Editing an antibody against RUSC1

The target was human AP-4 complex accessory subunit RUSC1.

Target sequence: DVGHLVLTTLCPALHALVADGLKPFRKDLITGQRRSSPWSVVEASVKPGSSTRSLGTLYSQVSRLAPLSSSRSRFHAFILGLLNTKQLELWFSSLQEDAGLLSLLYLPTGFFSLARGGCPSLSTELLLLLQPLSVLTFHLDLLFE

Starting antibody Fv: VH: QVQLVQSGAEVKKPGSSVKVSCKASGYTFTDYWIEWVRQAPGQGLEWMGIINPRGGSTDYNQRFKGRVTITADESTSTAYMELSSLRSEDTAVYYCARDLYDSGWYFDLWGQGTLVTVSS VL: DIVMTQTPLSLSVTPGQPASISCRSSQSLLYYEGYTYLHWYLQKPGQSPQLLIYEVSNRFSGVPDRFSGSGSGTDFTLKISRVEAEDVGVYYCMQGTYYPLTFGQGTKLEIK

All structures and binding outcomes described here were predicted by computer, not measured.

The first variant was H:L100E + L:Y37W (H: and L: mark the antibody's heavy and light chains, and every chain is numbered sequentially). Neither H:L100 in CDR-H3 nor L:Y37 in CDR-L1 had been in steady contact with the target. The variant was predicted to bind better than the starting design. The new residues made no steady contact either, although H:D59 gained a salt bridge to target K27. The benefit may have been indirect and could not be assigned to either edit. Both were kept, forming the baseline, the best design so far.

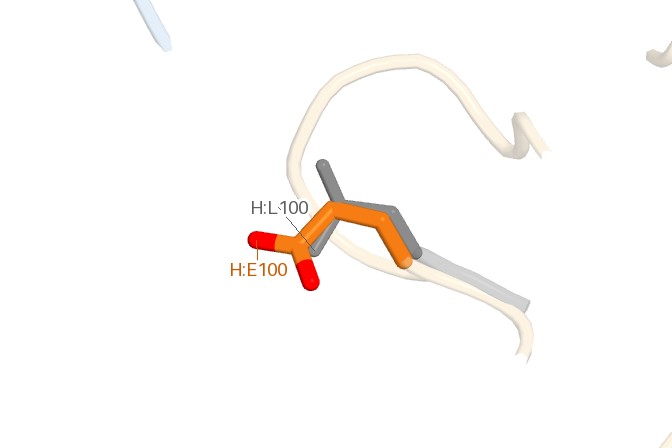
H:L100E is shown with the old side chain gray and the new one orange; target residues, blue in the close-ups, were too distant to be drawn here. In every panel, a dashed line is a polar contact in that particular model; only those that persist from model to model count as bonds in the text.

Next came L:E33Y + L:G96Q. In CDR-L1, L:E33 had grazed target E43, Y59 and S63, while L:G96 in CDR-L3 had just reached target R35. The computed verdict was a loss in affinity, so the baseline stayed. L:Y33 packed against target E43 and Y59 and hydrogen-bonded to the latter, L:Q96 still only brushed target R35, and the bridge to target K27 disappeared. Glutamine may have fitted poorly in a glycine's place, but the edits were not tested separately.

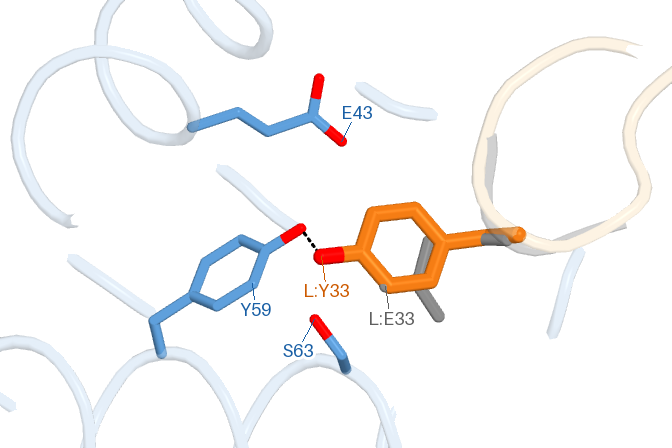
L:E33Y is shown with target E43, Y59 and S63.

L:L30E + L:W37Y + L:H39Y changed three CDR-L1 residues that had no lasting contact with the target. With these edits in the binder, predicted affinity held, and none was kept. The replacements also stayed off the target. Elsewhere, L:Y35 lost its hold on target R74, while H:S103, H:W105 and L:Y32 gained contacts with target S70, R35 and T31, respectively. These shifts may have offset one another.

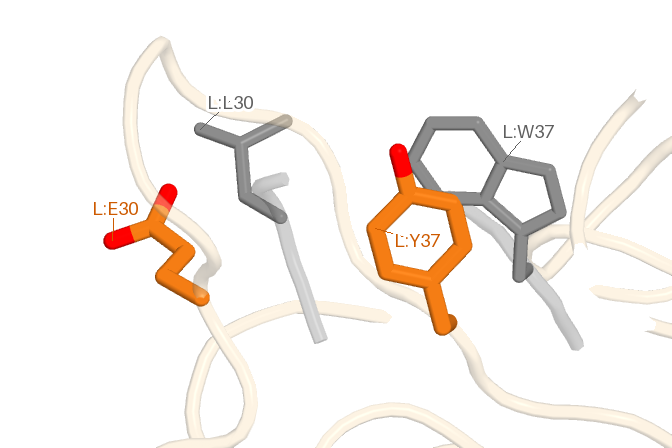
L:L30E and L:W37Y are shown, with no target residue near enough to draw.

In L:W37Y + L:T97I, the tryptophan had made no steady contact, whereas L:T97 in CDR-L3 had shared a backbone-to-backbone hydrogen bond with target R35. With this pair adopted, the target was expected to be held slightly more tightly. L:I97 preserved the bond and also packed against that arginine, L:Y37 stayed clear of the target, and the bridge to target K27 was lost. Isoleucine may have suited the nonpolar stretch of the arginine side chain, though its effect was not isolated. The pair entered the baseline.

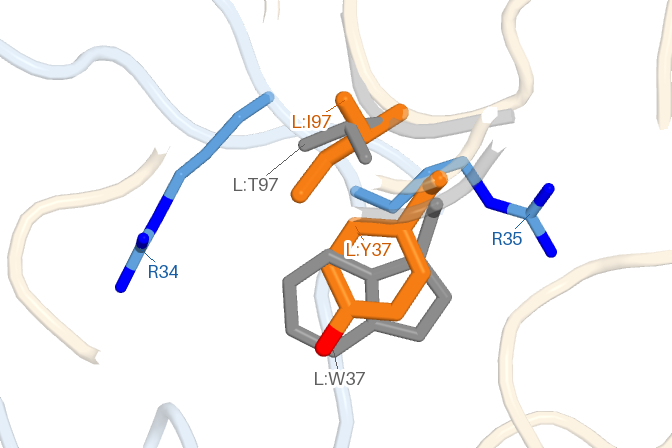
L:T97I and L:W37Y are shown with target R34 and R35.

H:S103T + L:L30E altered CDR-H3 and CDR-L1 at positions that had not consistently touched the target. Carrying these edits, the binder was predicted to be much like the baseline, which was retained. H:T103 packed against target S70, and L:E30 found no partner. The bridge to target K27 returned, but H:D102 lost a hydrogen bond to target H15. That bridge had now come and gone without tracking the outcomes, so it seemed a poor guide to design quality.

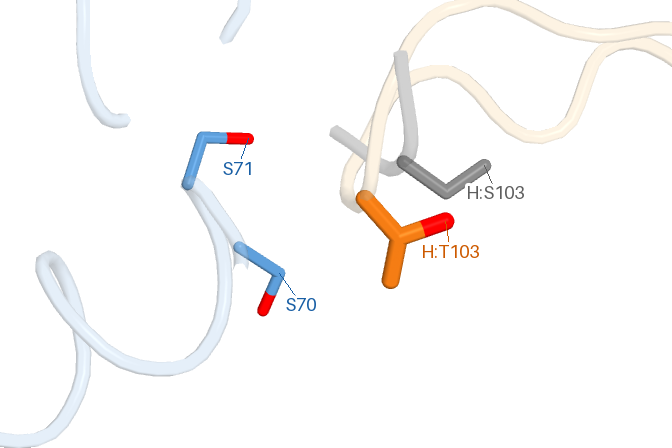
H:S103T is shown with target S70 and S71.

The single edit H:D99E lengthened an acidic CDR-H3 side chain that had formed a salt bridge with target R35. As modelled, this variant probably bound the target worse, and it was set aside. H:E99 kept the bridge, and some contacts appeared elsewhere, but H:W33, H:W47 and H:D59 lost packing against target L22, F25 and P24, respectively. In this setting, making room for the extra methylene may have eased the heavy chain away from that hydrophobic patch.

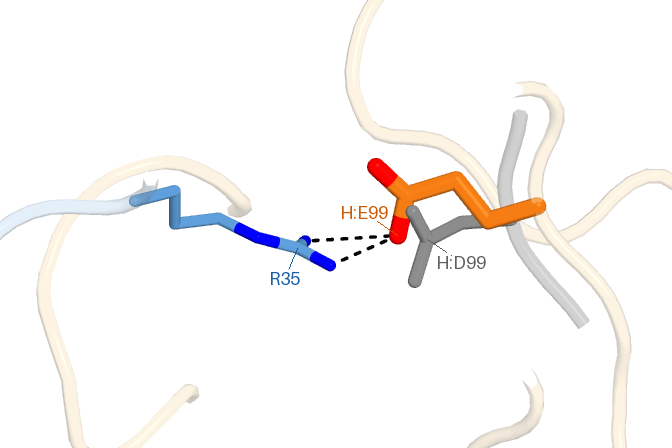
H:D99E is shown with target R35.

H:D99E + L:Y32W + L:I97T combined that edit with two in the light chain. H:D99 and L:I97 had both contacted target R35, and L:Y32 in CDR-L1 had lightly touched target E43 and Y59. The prediction read as a gain in affinity, and all three edits joined the baseline. H:E99 kept the salt bridge, L:T97 kept the backbone bond without isoleucine's packing, and L:W32 touched the target as lightly as tyrosine had. This time the packing against target L22, P24 and F25 survived. The effect of H:E99 therefore appeared to depend on its surroundings, perhaps because a smaller residue at L:97 left more room around target R35.

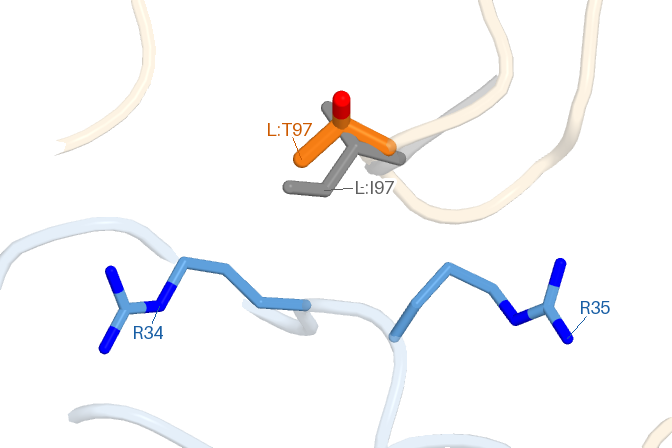
L:I97T is shown with target R34 and R35.

L:Y98T + L:Y99Q replaced two aromatic residues in CDR-L3. L:Y98 had rested against target R34, while L:Y99 had packed against target F25 and Q33 and formed a backbone hydrogen bond with the latter. When these edits went in, computed affinity stayed about level, and the baseline was unchanged. L:T98 only skimmed target F25 and Q33, and L:Q99 retained the packing without the backbone bond. Target R34 exchanged L:Y31 for L:W32 as a partner, and a hydrogen bond to target R35 passed from L:T97 to L:G96. Neighbouring residues seemed able to compensate for the missing rings.

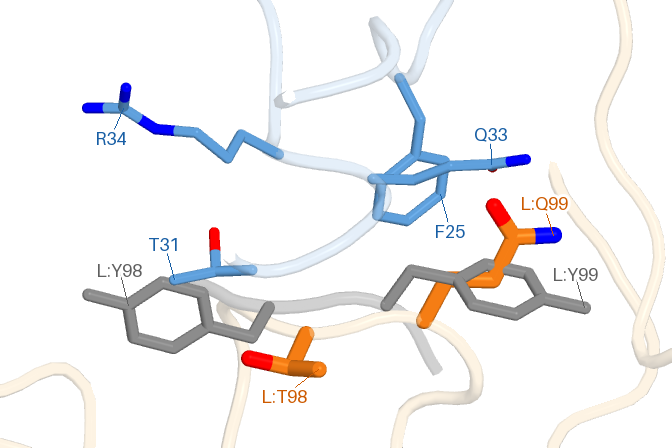
L:Y99Q and L:Y98T are shown with target F25, T31, Q33 and R34.

L:W32Y + L:E33Q changed adjacent CDR-L1 residues. L:W32 had made only glancing contact with target E43 and Y59, and L:E33 had placed its negative charge near that of target E43. With these edits, the hold on the target was predicted to be slightly tighter, and both were carried forward. L:Y32 packed against target E43 and hydrogen-bonded to it, while L:Q33 brushed target Y59 and S63. Offering the target's acid a hydrogen bond while removing a nearby like charge was a plausible explanation, though each edit's share was unknown.

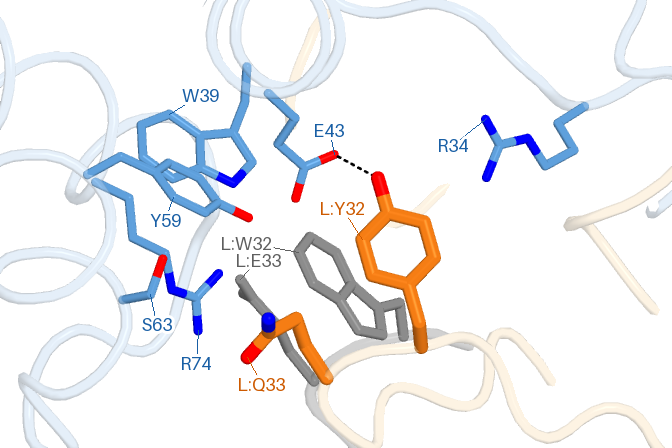
L:W32Y and L:E33Q are shown with target R34, W39, E43, Y59, S63 and R74.

H:R54E + H:D59F + H:D102Q followed. In CDR-H2, H:R54 had packed against target A16, A19 and D20 and bonded backbone to backbone with target G21. In the same loop, H:D59 had lain against target P24 and F25 and hydrogen-bonded to the latter's backbone. In CDR-H3, H:D102 had made hydrogen bonds with target H15, S37, W39 and R72. Carrying these edits, the binder was predicted to be far weaker than the baseline, and they were dropped. No reliable bound arrangement emerged, so new contacts could not be read. Reversing a charge beside target D20 or removing either hydrogen-bonding aspartate could have been responsible.

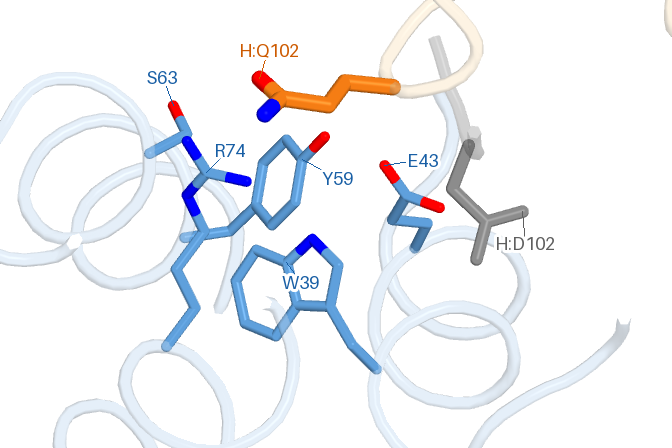
H:D102Q is shown with the old binder laid onto the new pose, alongside target W39, E43, Y59, S63 and R74.

In H:T30K + L:Q33E, the CDR-H1 threonine had lacked any steady contact, and the glutamine had just reached target Y59 and S63. This variant was modelled as binding about the same, so it was not kept. H:K30 stayed off the target, and L:E33 made the same faint contacts as glutamine. Restoring the acid had no evident cost here, suggesting that the charge at L:33 mattered little.

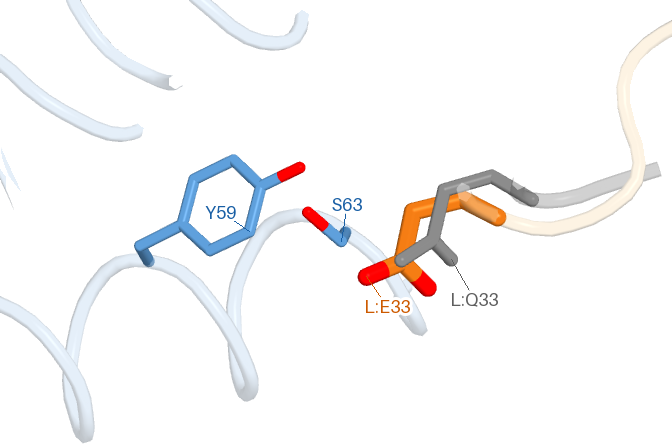
L:Q33E is shown with target Y59 and S63.

L:L30E + L:Q33E + L:L101I joined two CDR-L1 edits to one in CDR-L3. L:L30 had no regular partner, L:Q33 had grazed target Y59 and S63, and L:L101 had packed against target F25. The computed reading was no real difference in affinity, and the baseline stood. Neither glutamate added a contact, and L:I101 still met target F25. That ring apparently accepted either aliphatic side chain.

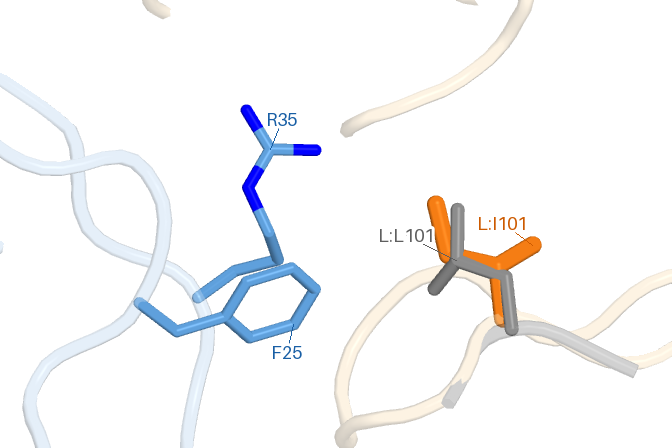
L:L101I is shown with target F25 and R35.

H:G55Y + H:W105Q added an aromatic side chain to CDR-H2 and removed one from CDR-H3. H:G55 had lightly touched target L107, and H:W105 had lain against target R35 and S37. With these edits in place, predicted affinity fell sharply, and the pair was discarded. The binder could not be placed on the target with confidence. Glutamine may have failed to replace the broad ring face that suits an arginine, or tyrosine may have crowded a loop that needed glycine. The variant could not distinguish these possibilities.

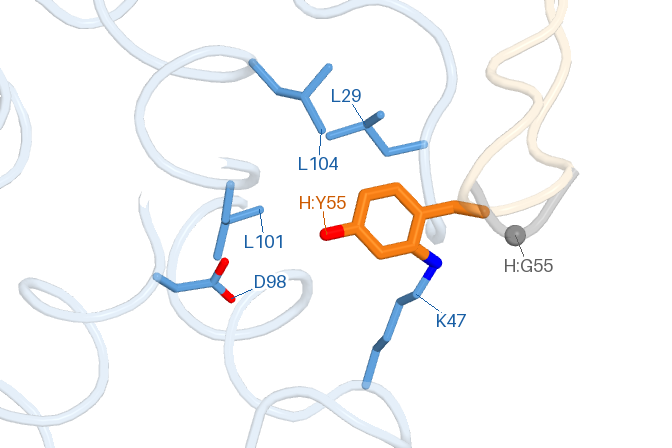
H:G55Y is shown with the old binder laid onto the new pose, alongside target L29, K47, D98, L101 and L104.

H:T30K + L:L30E + L:Q33E regrouped earlier edits. Of the old residues, only L:Q33 had regularly reached the target, brushing its Y59 and S63. Had these edits been adopted, the target would have been held about equally tightly, according to the prediction. H:K30 and L:E30 made no steady contact, and L:E33 only grazed target S63. The new charges probably lay too far out on the rim to matter, and the baseline remained.

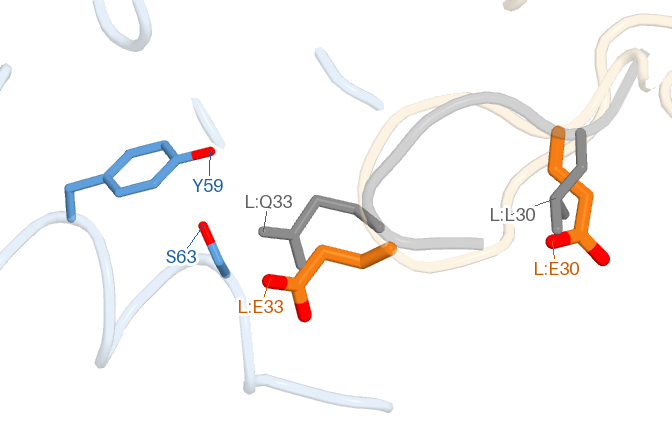
L:Q33E and L:L30E are shown with target Y59 and S63.

The best design overall was the baseline established by L:W32Y + L:E33Q. After the reversions along the way, it differed from the start by H:D99E + H:L100E + L:E33Q. It was predicted to bind far better than the starting antibody, with a confidently modelled interface in which H:E100 formed a salt bridge with target R72.

Final sequence: VH: QVQLVQSGAEVKKPGSSVKVSCKASGYTFTDYWIEWVRQAPGQGLEWMGIINPRGGSTDYNQRFKGRVTITADESTSTAYMELSSLRSEDTAVYYCAREEYDSGWYFDLWGQGTLVTVSS VL: DIVMTQTPLSLSVTPGQPASISCRSSQSLLYYQGYTYLHWYLQKPGQSPQLLIYEVSNRFSGVPDRFSGSGSGTDFTLKISRVEAEDVGVYYCMQGTYYPLTFGQGTKLEIK

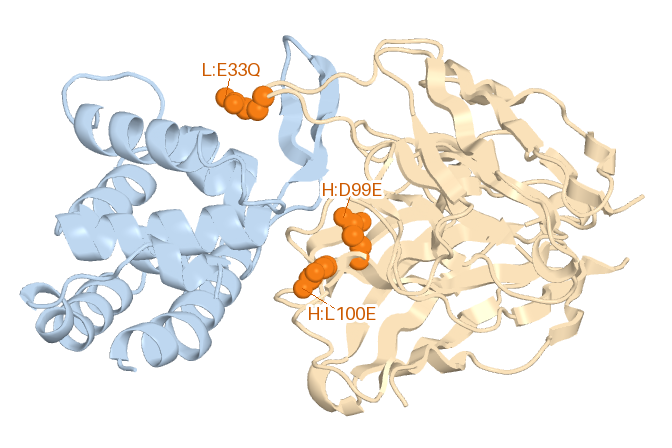
The whole final complex is shown with the target pale blue, the binder pale orange and the side chains that differ from the start as orange spheres.

Taken together, the predictions favored acidic and aromatic partners for the target's arginines. Target R35 was met by H:E35, H:E99 and H:W105, target R72 by H:E100 and H:D102, target R34 by L:Y31 and L:Y98, and target R74 by L:Y35. Glutamate at H:99 was favored only when it arrived with light-chain edits. The target's stretch from L22 to F25 was covered by the aromatic or aliphatic H:W33, H:W47, H:I50 and L:L101, with isoleucine tolerated at the last. The short polar side chains of H:N52, H:D59 and H:D102 bonded to the target's backbone, and L:Y32 gave target E43 a hydrogen bond. Several of these positions were never edited, so their roles rested on modelled contacts alone.

The predictions gave little reward for new charges at H:30, L:30 or L:33, tolerated smaller polar residues at L:98 and L:99, and disfavored enlarging L:33 and L:96 together. Above all, they favored leaving H:R54, H:G55, H:D59, H:D102 and H:W105 in place, since the variants that replaced them in groups suffered the largest predicted losses.